# Side-chain swaps in a minibinder for a RelE/ParE toxin

The target is a bacterial RelE/ParE family toxin from a type II toxin-antitoxin system.

Target sequence: MAAGEVKRHEGRQAATEVTEVIAQTSMTRIVVTRNALADIERLVDFLAPALAVESSRTAGLIANGLEILATHPAVGRPVQKNLRELVISRGATGYVALYRFDANADIAVILALRHQREAGYSPH

Starting binder, 79 residues: MTEEEEKEWKEIIKLTILVVGPIAGLKRMKRNGVSPSNKAFQIIKEEVEEALEKLEKLPLIDPELLKEQEEKFKEVTKN

A model of the two together, with the target as the first chain:
Amino acid sequence: MAAGEVKRHEGRQAATEVTEVIAQTSMTRIVVTRNALADIERLVDFLAPALAVESSRTAGLIANGLEILATHPAVGRPVQKNLRELVISRGATGYVALYRFDANADIAVILALRHQREAGYSPH
Amino acid sequence: MTEEEEKEWKEIIKLTILVVGPIAGLKRMKRNGVSPSNKAFQIIKEEVEEALEKLEKLPLIDPELLKEQEEKFKEVTKN
Repeated sequence: MAAGEVKRHEGRQAATEVTEVIAQTSMTRIVVTRNALADIERLVDFLAPALAVESSRTAGLIANGLEILATHPAVGRPVQKNLRELVISRGATGYVALYRFDANADIAVILALRHQREAGYSPH
Repeated sequence: MTEEEEKEWKEIIKLTILVVGPIAGLKRMKRNGVSPSNKAFQIIKEEVEEALEKLEKLPLIDPELLKEQEEKFKEVTKN
């Protein structure tokens, strides 16, 4: 059954089919910068020493939390021009991802991560 | 970008995070005197091995990033 042109890149169905466009080829690419990866290392390292299972769960929580940006890149709270914060929570513990959404390129660039209780982002 | 490339890119991001974070955890455990024979250490080590094997097979992976993580993993798991 090849009649179903499974991929429609033309995007002619306007606002009434936003859900389908999001699910197809207009998903936003997520790019994790080296600075953000270093923050992930720091955040997991902060949990050690006895938390081997928590290291994997923390990484998984962050990875899963970022996925929403592929379909809803503007979900994060605006904090400056073109910069947004996405809260990623687990119970009483949460992380905040600082990201830039470039609507023209359809890319969400993860610039930094922090624990929600930290005063700011780590420099590097 | 094709639908297959989009799926691969998402997989690369997820696997990269699941390598970077747990490697940092292994480094911390080792610094604090946890033996590599510890069950939790071994479970995380196996999870990282699996994630690295999957990353190696993905054509769009940044080879410098992969090499970097493989070197960190080798160092932290070396006795």

All structures and binding outcomes here were predicted computationally, and none was measured in an experiment.

## 1. Trp9Glu + Lys10Leu + Gly25Thr

In the binder's first helix, Trp9 lay against target Arg29 and hydrogen-bonded to the backbone of target Ile30. Lys10 touched target Met27, and Gly25 grazed target Val44 and Ser55. The variant was predicted to bind far more tightly than the starting binder and became the working design.

Glu9 formed a salt bridge with target Arg29, Leu10 leaned on target Glu67, and Thr25 met target Ala52 and Ser55. Charge pairing and added nonpolar contact could both have helped, but this variant alone could not separate them.

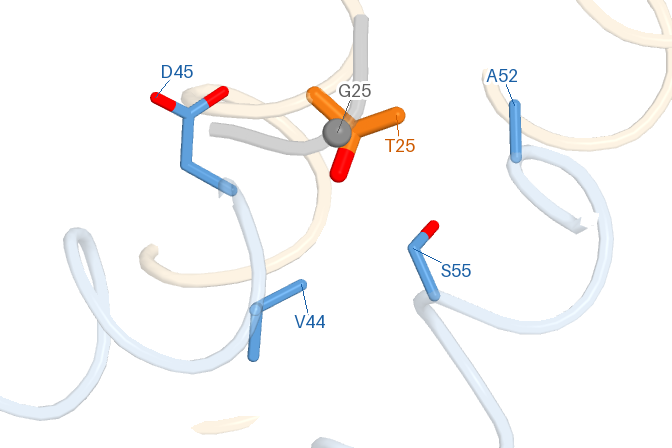
Gly25Thr near target Val44, Asp45, Ala52 and Ser55, with the old side chain gray, the new one orange and target residues blue. Only one of the repeated predictions is pictured each time, with dashes for its possible hydrogen bonds; some don't hold up in repeat predictions, and the text doesn't count them.

## 2. Glu9Ile + Arg31Phe

Binder Glu9 was paired with target Arg29, while binder Arg31 only brushed target Asp45. With these swaps installed, the model predicted a much inferior binder, and both were dropped.

Ile9 still touched the arginine, Phe31 found no stable partner, and binder Arg28 lost its backbone hydrogen bond to target Asp45. Removing complementary charges at both sites may explain the cost.

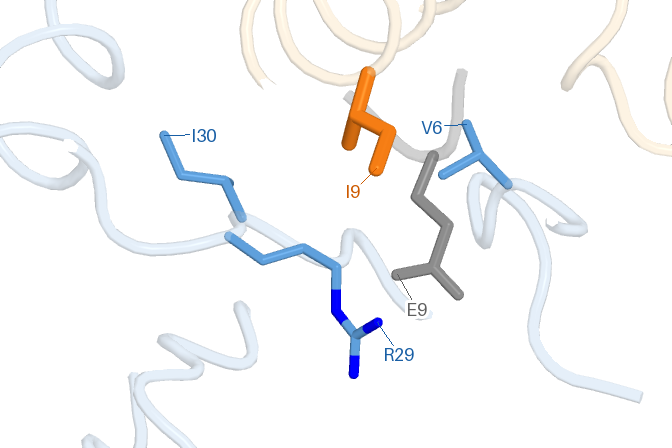
Glu9Ile beside target Val6, Arg29 and Ile30.

## 3. Ala24Asn

The small Ala24 of the binder's first helix rested against target Glu41. The predicted effect of this swap was to weaken binding, so alanine stayed.

Asn24 hydrogen-bonded to target Asp45 and the backbone of target Glu41, but binder Lys72 lost its salt bridge to that glutamate. New hydrogen bonds need not repay the cost of stripping water from polar groups, and this spot may prefer something small.

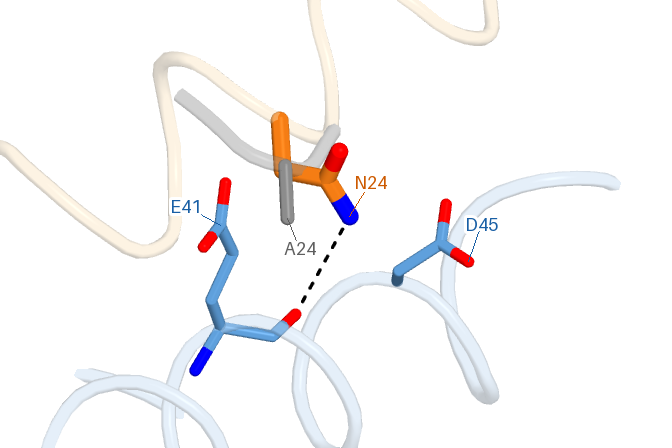
Ala24Asn with target Glu41 and Asp45.

## 4. Glu3Tyr + Leu18Val + Gly21Lys

Binder Glu3 skimmed target Thr25, Leu18 sat on target Ala59, and Gly21 lay just within reach of target Ile40 and Val44. Carrying these swaps, the binder was expected to be far weaker, and it was set aside.

The model could not place it reliably, leaving no contacts to interpret. A lysine charge facing nonpolar target residues is one suspect, though the other swaps may share the blame.

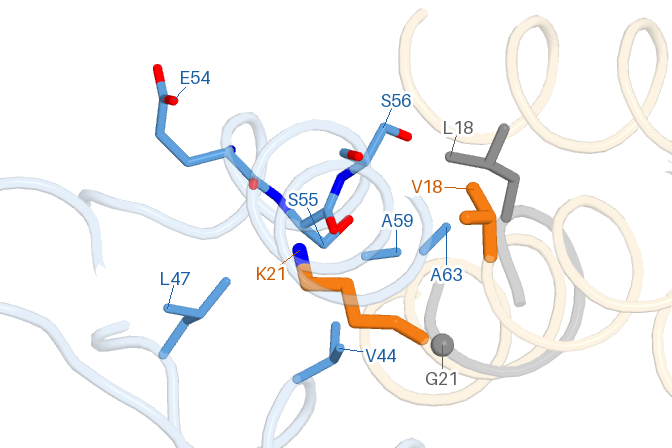
Gly21Lys and Leu18Val overlaid on the working design's pose, near target Val44, Leu47, Ser55, Ser56 and Ala59.

## 5. Gly21Ser + Arg28Phe + Ile44Leu

Binder Gly21 made little contact, and Arg28 held target Asp45 through a salt bridge and a backbone hydrogen bond. Ile44, in the second helix, covered target Ala52 and Val53. Predicted binding was on par with the working design, which remained unchanged.

Ser21 reached target Ala59, Phe28 settled against target Pro49, and Leu44 kept only target Ala52. New packing may have offset the lost polar bonds.

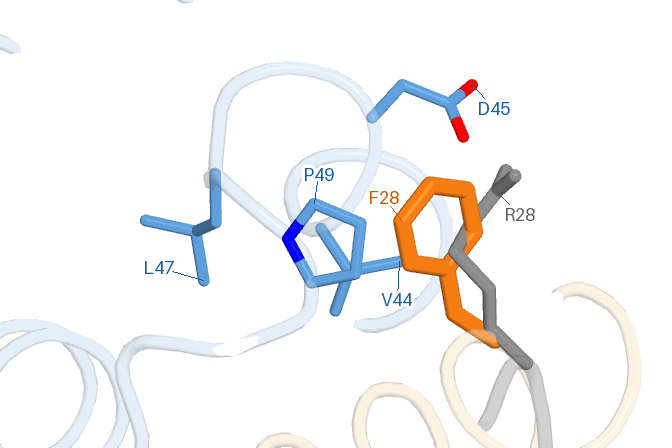
Arg28Phe among target Val44, Asp45, Leu47 and Pro49.

## 6. Leu18Phe + Glu68Met

Binder Leu18 touched target Ala59, and Glu68, in the third helix, formed a salt bridge with target Arg34. With this pair installed, the binder was predicted to be greatly inferior and was discarded.

Phe18 spread over target Ala59 and Gly60, while Met68 had no lasting contact. The ring may have been too bulky so close to the target helix, but its effect could not be separated from that of Met68.

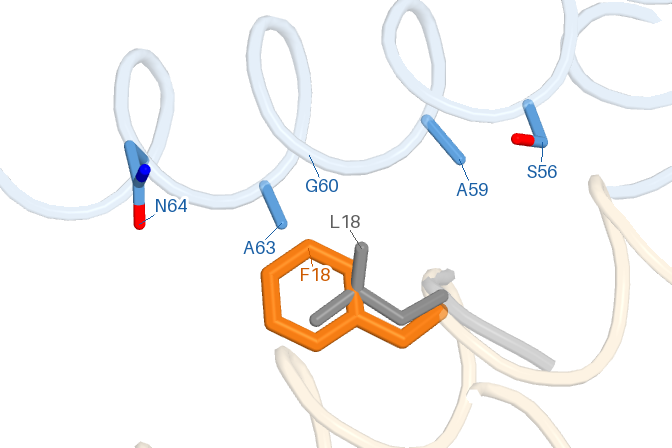
Leu18Phe facing target Ser56, Ala59, Gly60, Ala63 and Asn64.

## 7. Leu10Lys

This swap restored the original residue where binder Leu10 lay against target Glu67. In the prediction, it weakened binding sharply, so leucine was retained.

Lys10 merely grazed target Met27 and did not pair with the glutamate. Tested alone, the reversal suggested that Leu10 supplied an important part of the first variant's gain, probably through nonpolar packing.

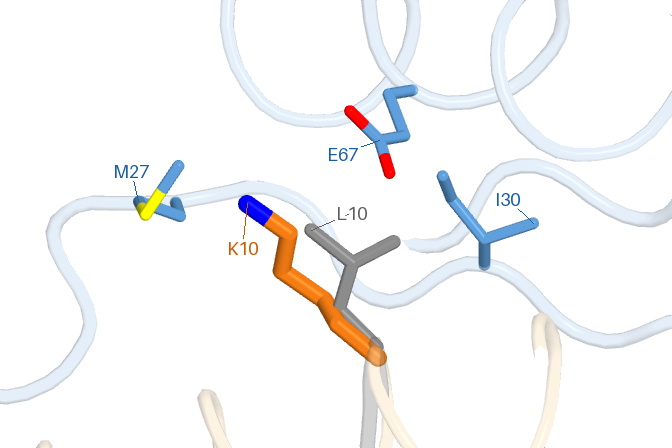
Leu10Lys near target Met27, Ile30 and Glu67.

## 8. Glu9Lys + Ile13Leu

Binder Glu9 paired with target Arg29, and Ile13 lay across Ile30 and Val32 on the same target strand. Carrying both swaps, the design was probably a weaker binder, according to the model, and was not kept.

Leu13 preserved isoleucine's contacts, whereas Lys9 had no steady partner. Placing a positive charge beside an arginine was the likelier problem.

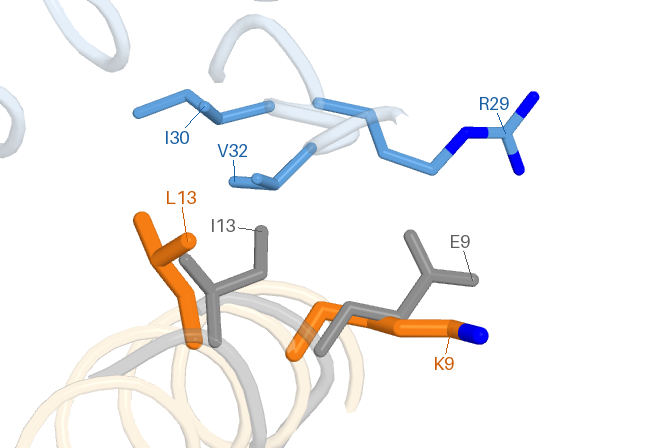
Ile13Leu and Glu9Lys alongside target Arg29, Ile30 and Val32.

## 9. Ala24Phe + Ile43Thr + Leu65Gly

Binder Ala24 adjoined target Glu41, while Ile43 and Leu65 made only glancing contact with target Val53 and Arg34, respectively. The variant was predicted to bind far more loosely, and the working design stood.

Phe24 touched target Glu41, Val44 and Asp45, but binder Leu18, Thr25 and Arg28 each lost contacts. Thr43 hardly reached the target, and Gly65 made no steady contact. The ring may have wedged the helices apart, and glycine may have destabilized the binder's third helix.

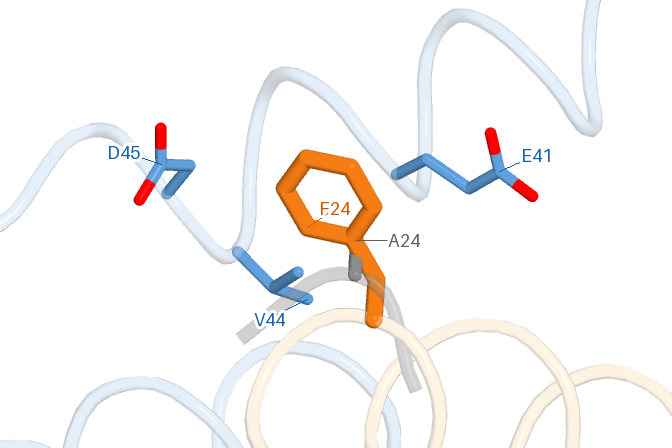
Ala24Phe against target Glu41, Val44 and Asp45.

## 10. Met29Lys

Binder Met29, late in the first helix, rested on Ala52 in a target loop. With lysine installed, the model expected an inferior binder, so methionine stayed.

Lys29 only skimmed target Ala48. Binder Thr25 gained a hydrogen bond to target Ser55 but left target Ala52, which binder Ala40 now touched. This nonpolar patch probably suited methionine better than a charged side chain.

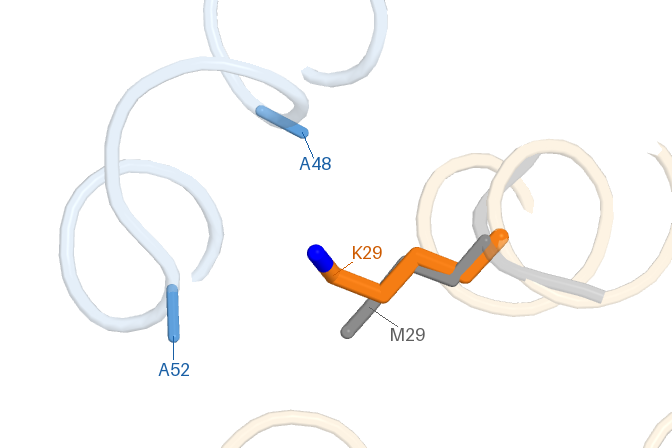
Met29Lys near target Ala48 and Ala52.

## 11. Ile17Val + Val20Arg + Ile44Thr

Binder Ile17 nestled among target Ile40, Ala59 and Ala63. Val20 touched target Glu41, and Ile44 covered target Ala52 and Val53. Together, the swaps were predicted to weaken binding severely, and none was kept.

No trustworthy bound arrangement emerged. Shrinking or adding polarity to several nonpolar side chains at once could have undermined the interface, but no single cause could be identified.

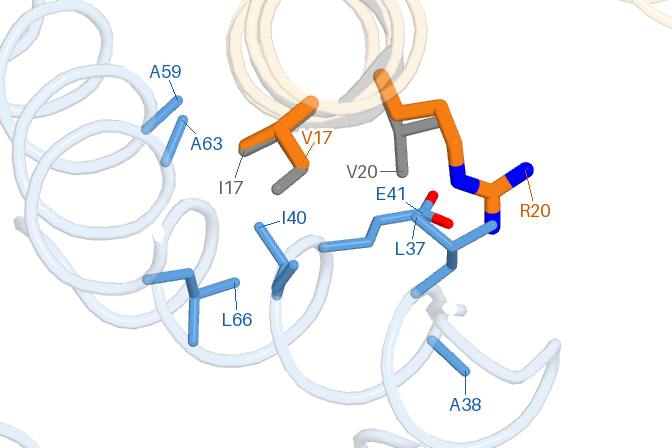
Ile17Val and Val20Arg near target Leu37, Ile40, Glu41, Ala59, Ala63 and Leu66.

## 12. Glu68Ala

Binder Glu68 reached from the third helix to pair with target Arg34. Carrying alanine there, the binder was predicted to be weaker, and the swap was rejected.

Ala68 had no stable contact, and the nearby salt bridge between binder Lys72 and target Glu41 also disappeared. The small residue may have left this helix less well seated against the target.

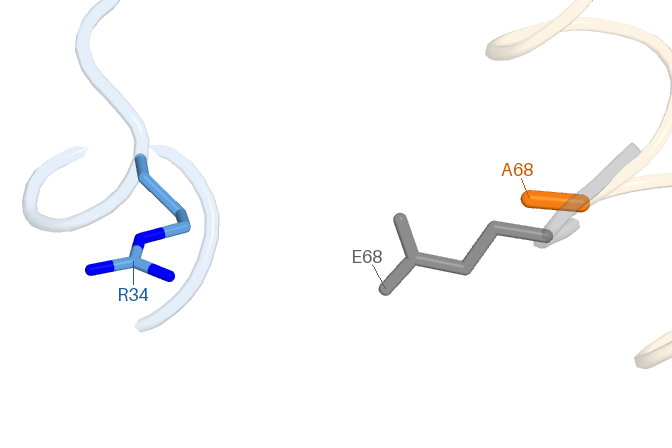
Glu68Ala opposite target Arg34.

## 13. Lys14Arg + Ile17Met + Leu65Ile

Binder Lys14 touched target Ala63, hydrogen-bonded to target Asn64 and paired with target Glu67. Ile17 met target Ile40, Ala59 and Ala63, while Leu65 brushed target Arg34. Binding was computed to be looser than the working design's, so these swaps were dropped.

Arg14 lost lysine's polar bonds despite having the same charge, and Ile65 remained peripheral. Met17 reached target Ile62 and Leu66, but binder Ile17, Leu18 and Pro22's hold on target Ala59 was gone. The extra reach apparently did not make up for these losses.

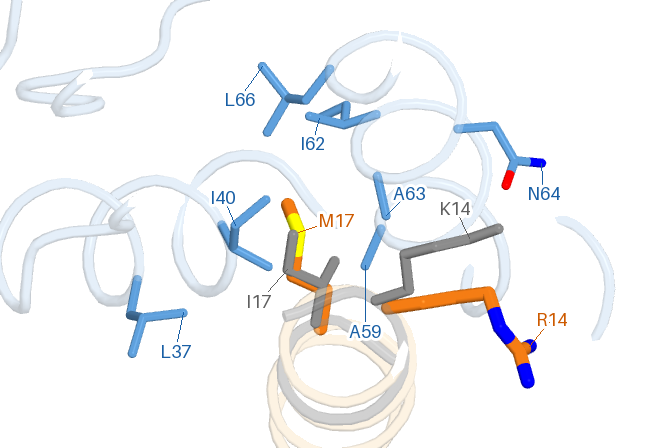
Ile17Met and Lys14Arg near target Ile40, Ala59, Ile62, Ala63, Asn64 and Leu66.

## 14. Glu6Ile + Pro22Thr

Binder Glu6 touched target Met27 and hydrogen-bonded to its backbone. Pro22, within the first helix, lay on target Ser56 and Ala59. With both swaps installed, the model predicted a superior binder, which became the working design.

Ile6 packed against target Met27 and Arg29, and binder Lys27 gained a salt bridge to target Glu41 as Lys72 lost its own. Thr22 had no steady contact. Removing proline restores a backbone hydrogen-bond donor, so any contribution from that swap may have come through the helix's shape.

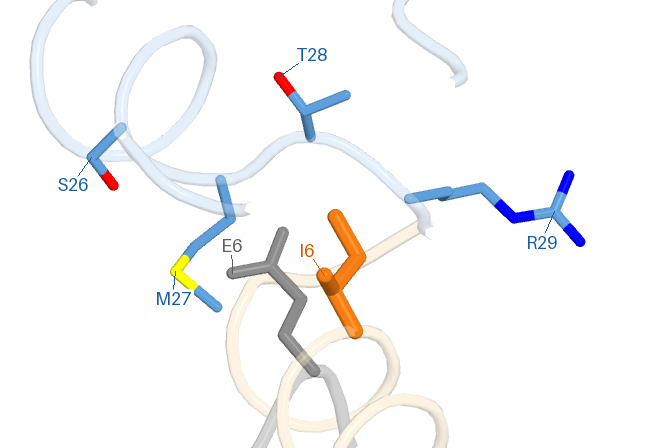
Glu6Ile beside target Ser26, Met27, Thr28 and Arg29.

## 15. Ile13Met + Leu65Ser

Binder Ile13 covered target Ile30 and Val32, and Leu65 now lightly touched target Leu37. The predicted effect was to leave binding about as it was, and neither swap was adopted.

Met13 kept both partners and extended to target Leu66, while Ser65 had no consistent contact. Position 13 seemed to tolerate another nonpolar shape, although a gain and a loss could have cancelled.

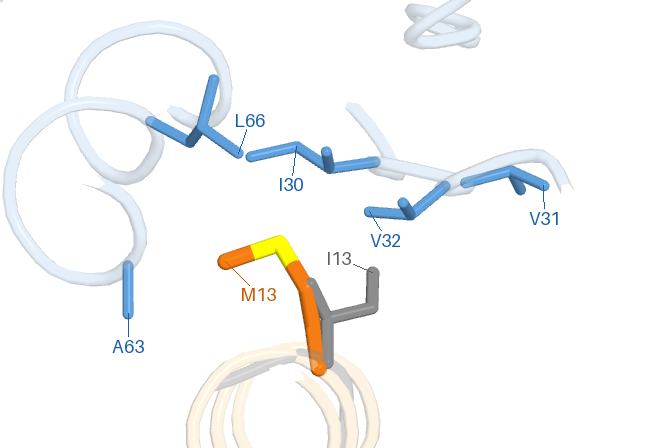
Ile13Met among target Ile30, Val31, Val32, Ala63 and Leu66.

## 16. Glu68Tyr

Binder Glu68 still formed its salt bridge with target Arg34. Carrying tyrosine instead, the binder was predicted to be essentially no different, and glutamate stayed.

Tyr68 made no steady target contact, while binder Arg28 gained a hydrogen bond to the backbone of target Val44. The salt bridge therefore looked dispensable in this design. The contacts did not clearly explain why tyrosine was tolerated when alanine, in the earlier working design, was not.

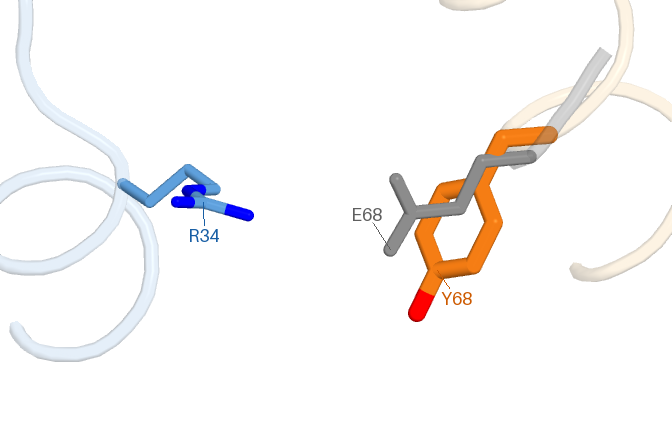
Glu68Tyr opposite target Arg34.

## 17. Ile6Glu + Thr25Gly

Both swaps restored starting residues, where binder Ile6 touched target Met27 and Arg29, and binder Thr25 touched target Ala52 and Ser55. Predicted binding roughly matched the working design, which kept Ile6 and Thr25.

Glu6 recovered its backbone hydrogen bond to target Met27, and Gly25 made only faint contact. Unless their effects cancelled, neither Ile6 nor Thr25 was crucial, pointing indirectly to Pro22Thr as the useful swap in variant 14.

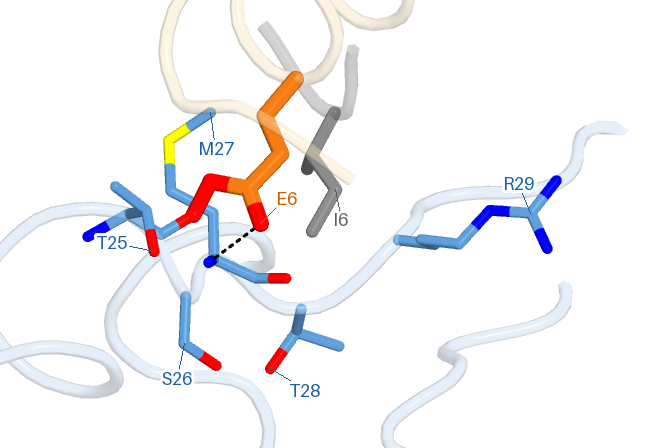
Ile6Glu beside target Thr25, Ser26, Met27, Thr28 and Arg29.

## 18. Gly21Tyr

Binder Gly21, with no side chain, only grazed target Ile40, Val44 and Ala59. With tyrosine installed, the model predicted a superior binder, and the swap was carried forward.

Tyr21 packed against target Ile40, Leu43, Val44, Leu47, Ser55, Thr58 and Ala59. Its ring probably filled a largely nonpolar hollow between target helices, one that serine would be too short to fill and lysine poorly suited to. That apparently outweighed losing binder Lys14's hydrogen bond to target Asn64 and binder Arg31's salt bridge to target Asp45.

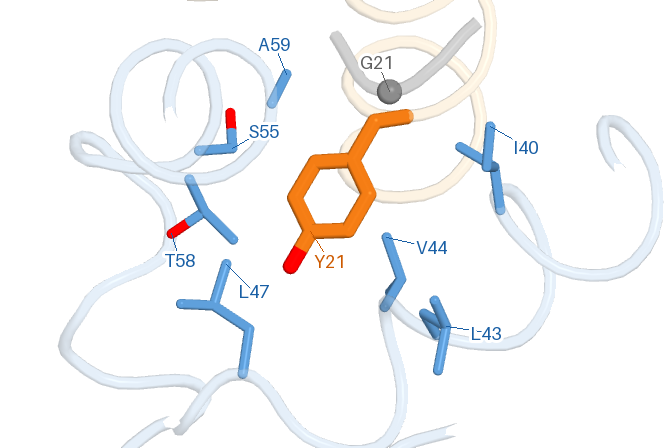
Gly21Tyr among target Ile40, Leu43, Val44, Leu47, Ser55, Thr58 and Ala59.

## The final design

Variant 18 was the best overall, combining Glu6Ile + Trp9Glu + Lys10Leu + Gly21Tyr + Pro22Thr + Gly25Thr. Its interface was modelled with confidence, and it was predicted to bind far more strongly than the starting binder.

Final sequence: MTEEEIKEELEIIKLTILVVYTIATLKRMKRNGVSPSNKAFQIIKEEVEEALEKLEKLPLIDPELLKEQEEKFKEVTKN

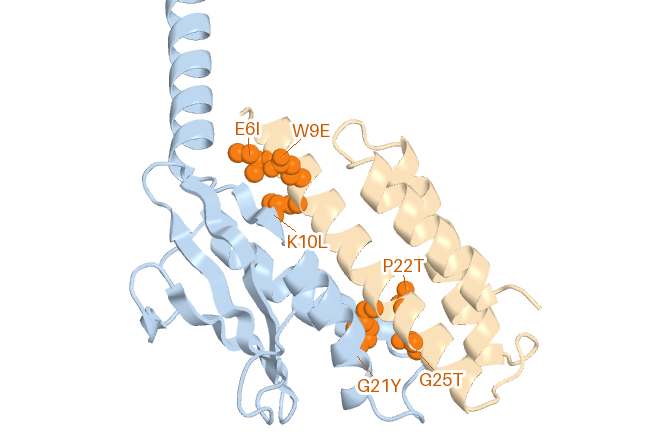
The final complex, with the target pale blue, the binder pale orange and side chains that differ from the start shown as orange spheres.

## What this target wants

The predictions favor a binder whose first helix presents a long nonpolar face. The clearest evidence supports leucine at binder position 10, against target Ile30, Glu67 and Ala70, and tyrosine at 21, between the target's helices. Binder Ile13, Ile17 and Leu18 continue that face, while Met29 and Ile44 cover the loop around target Ala52.

Along the edges, the predictions favor binder Glu9 opposite target Arg29 and Lys14 opposite target Glu67, though neither was tested alone. Position 24 appears to need a small residue, and threonine looks preferable to proline at 22. Binder positions 6, 25 and 28 seem more forgiving, and 68 accepted glutamate or tyrosine.

The changes to avoid are lysine at binder positions 10 and 29 and asparagine at 24. Evidence from combined swaps also argues against lysine at 9 or 21 and phenylalanine at 18 or 24. Extra contacts alone did not ensure better predicted binding: added bulk paid off where the target appeared to have room for it.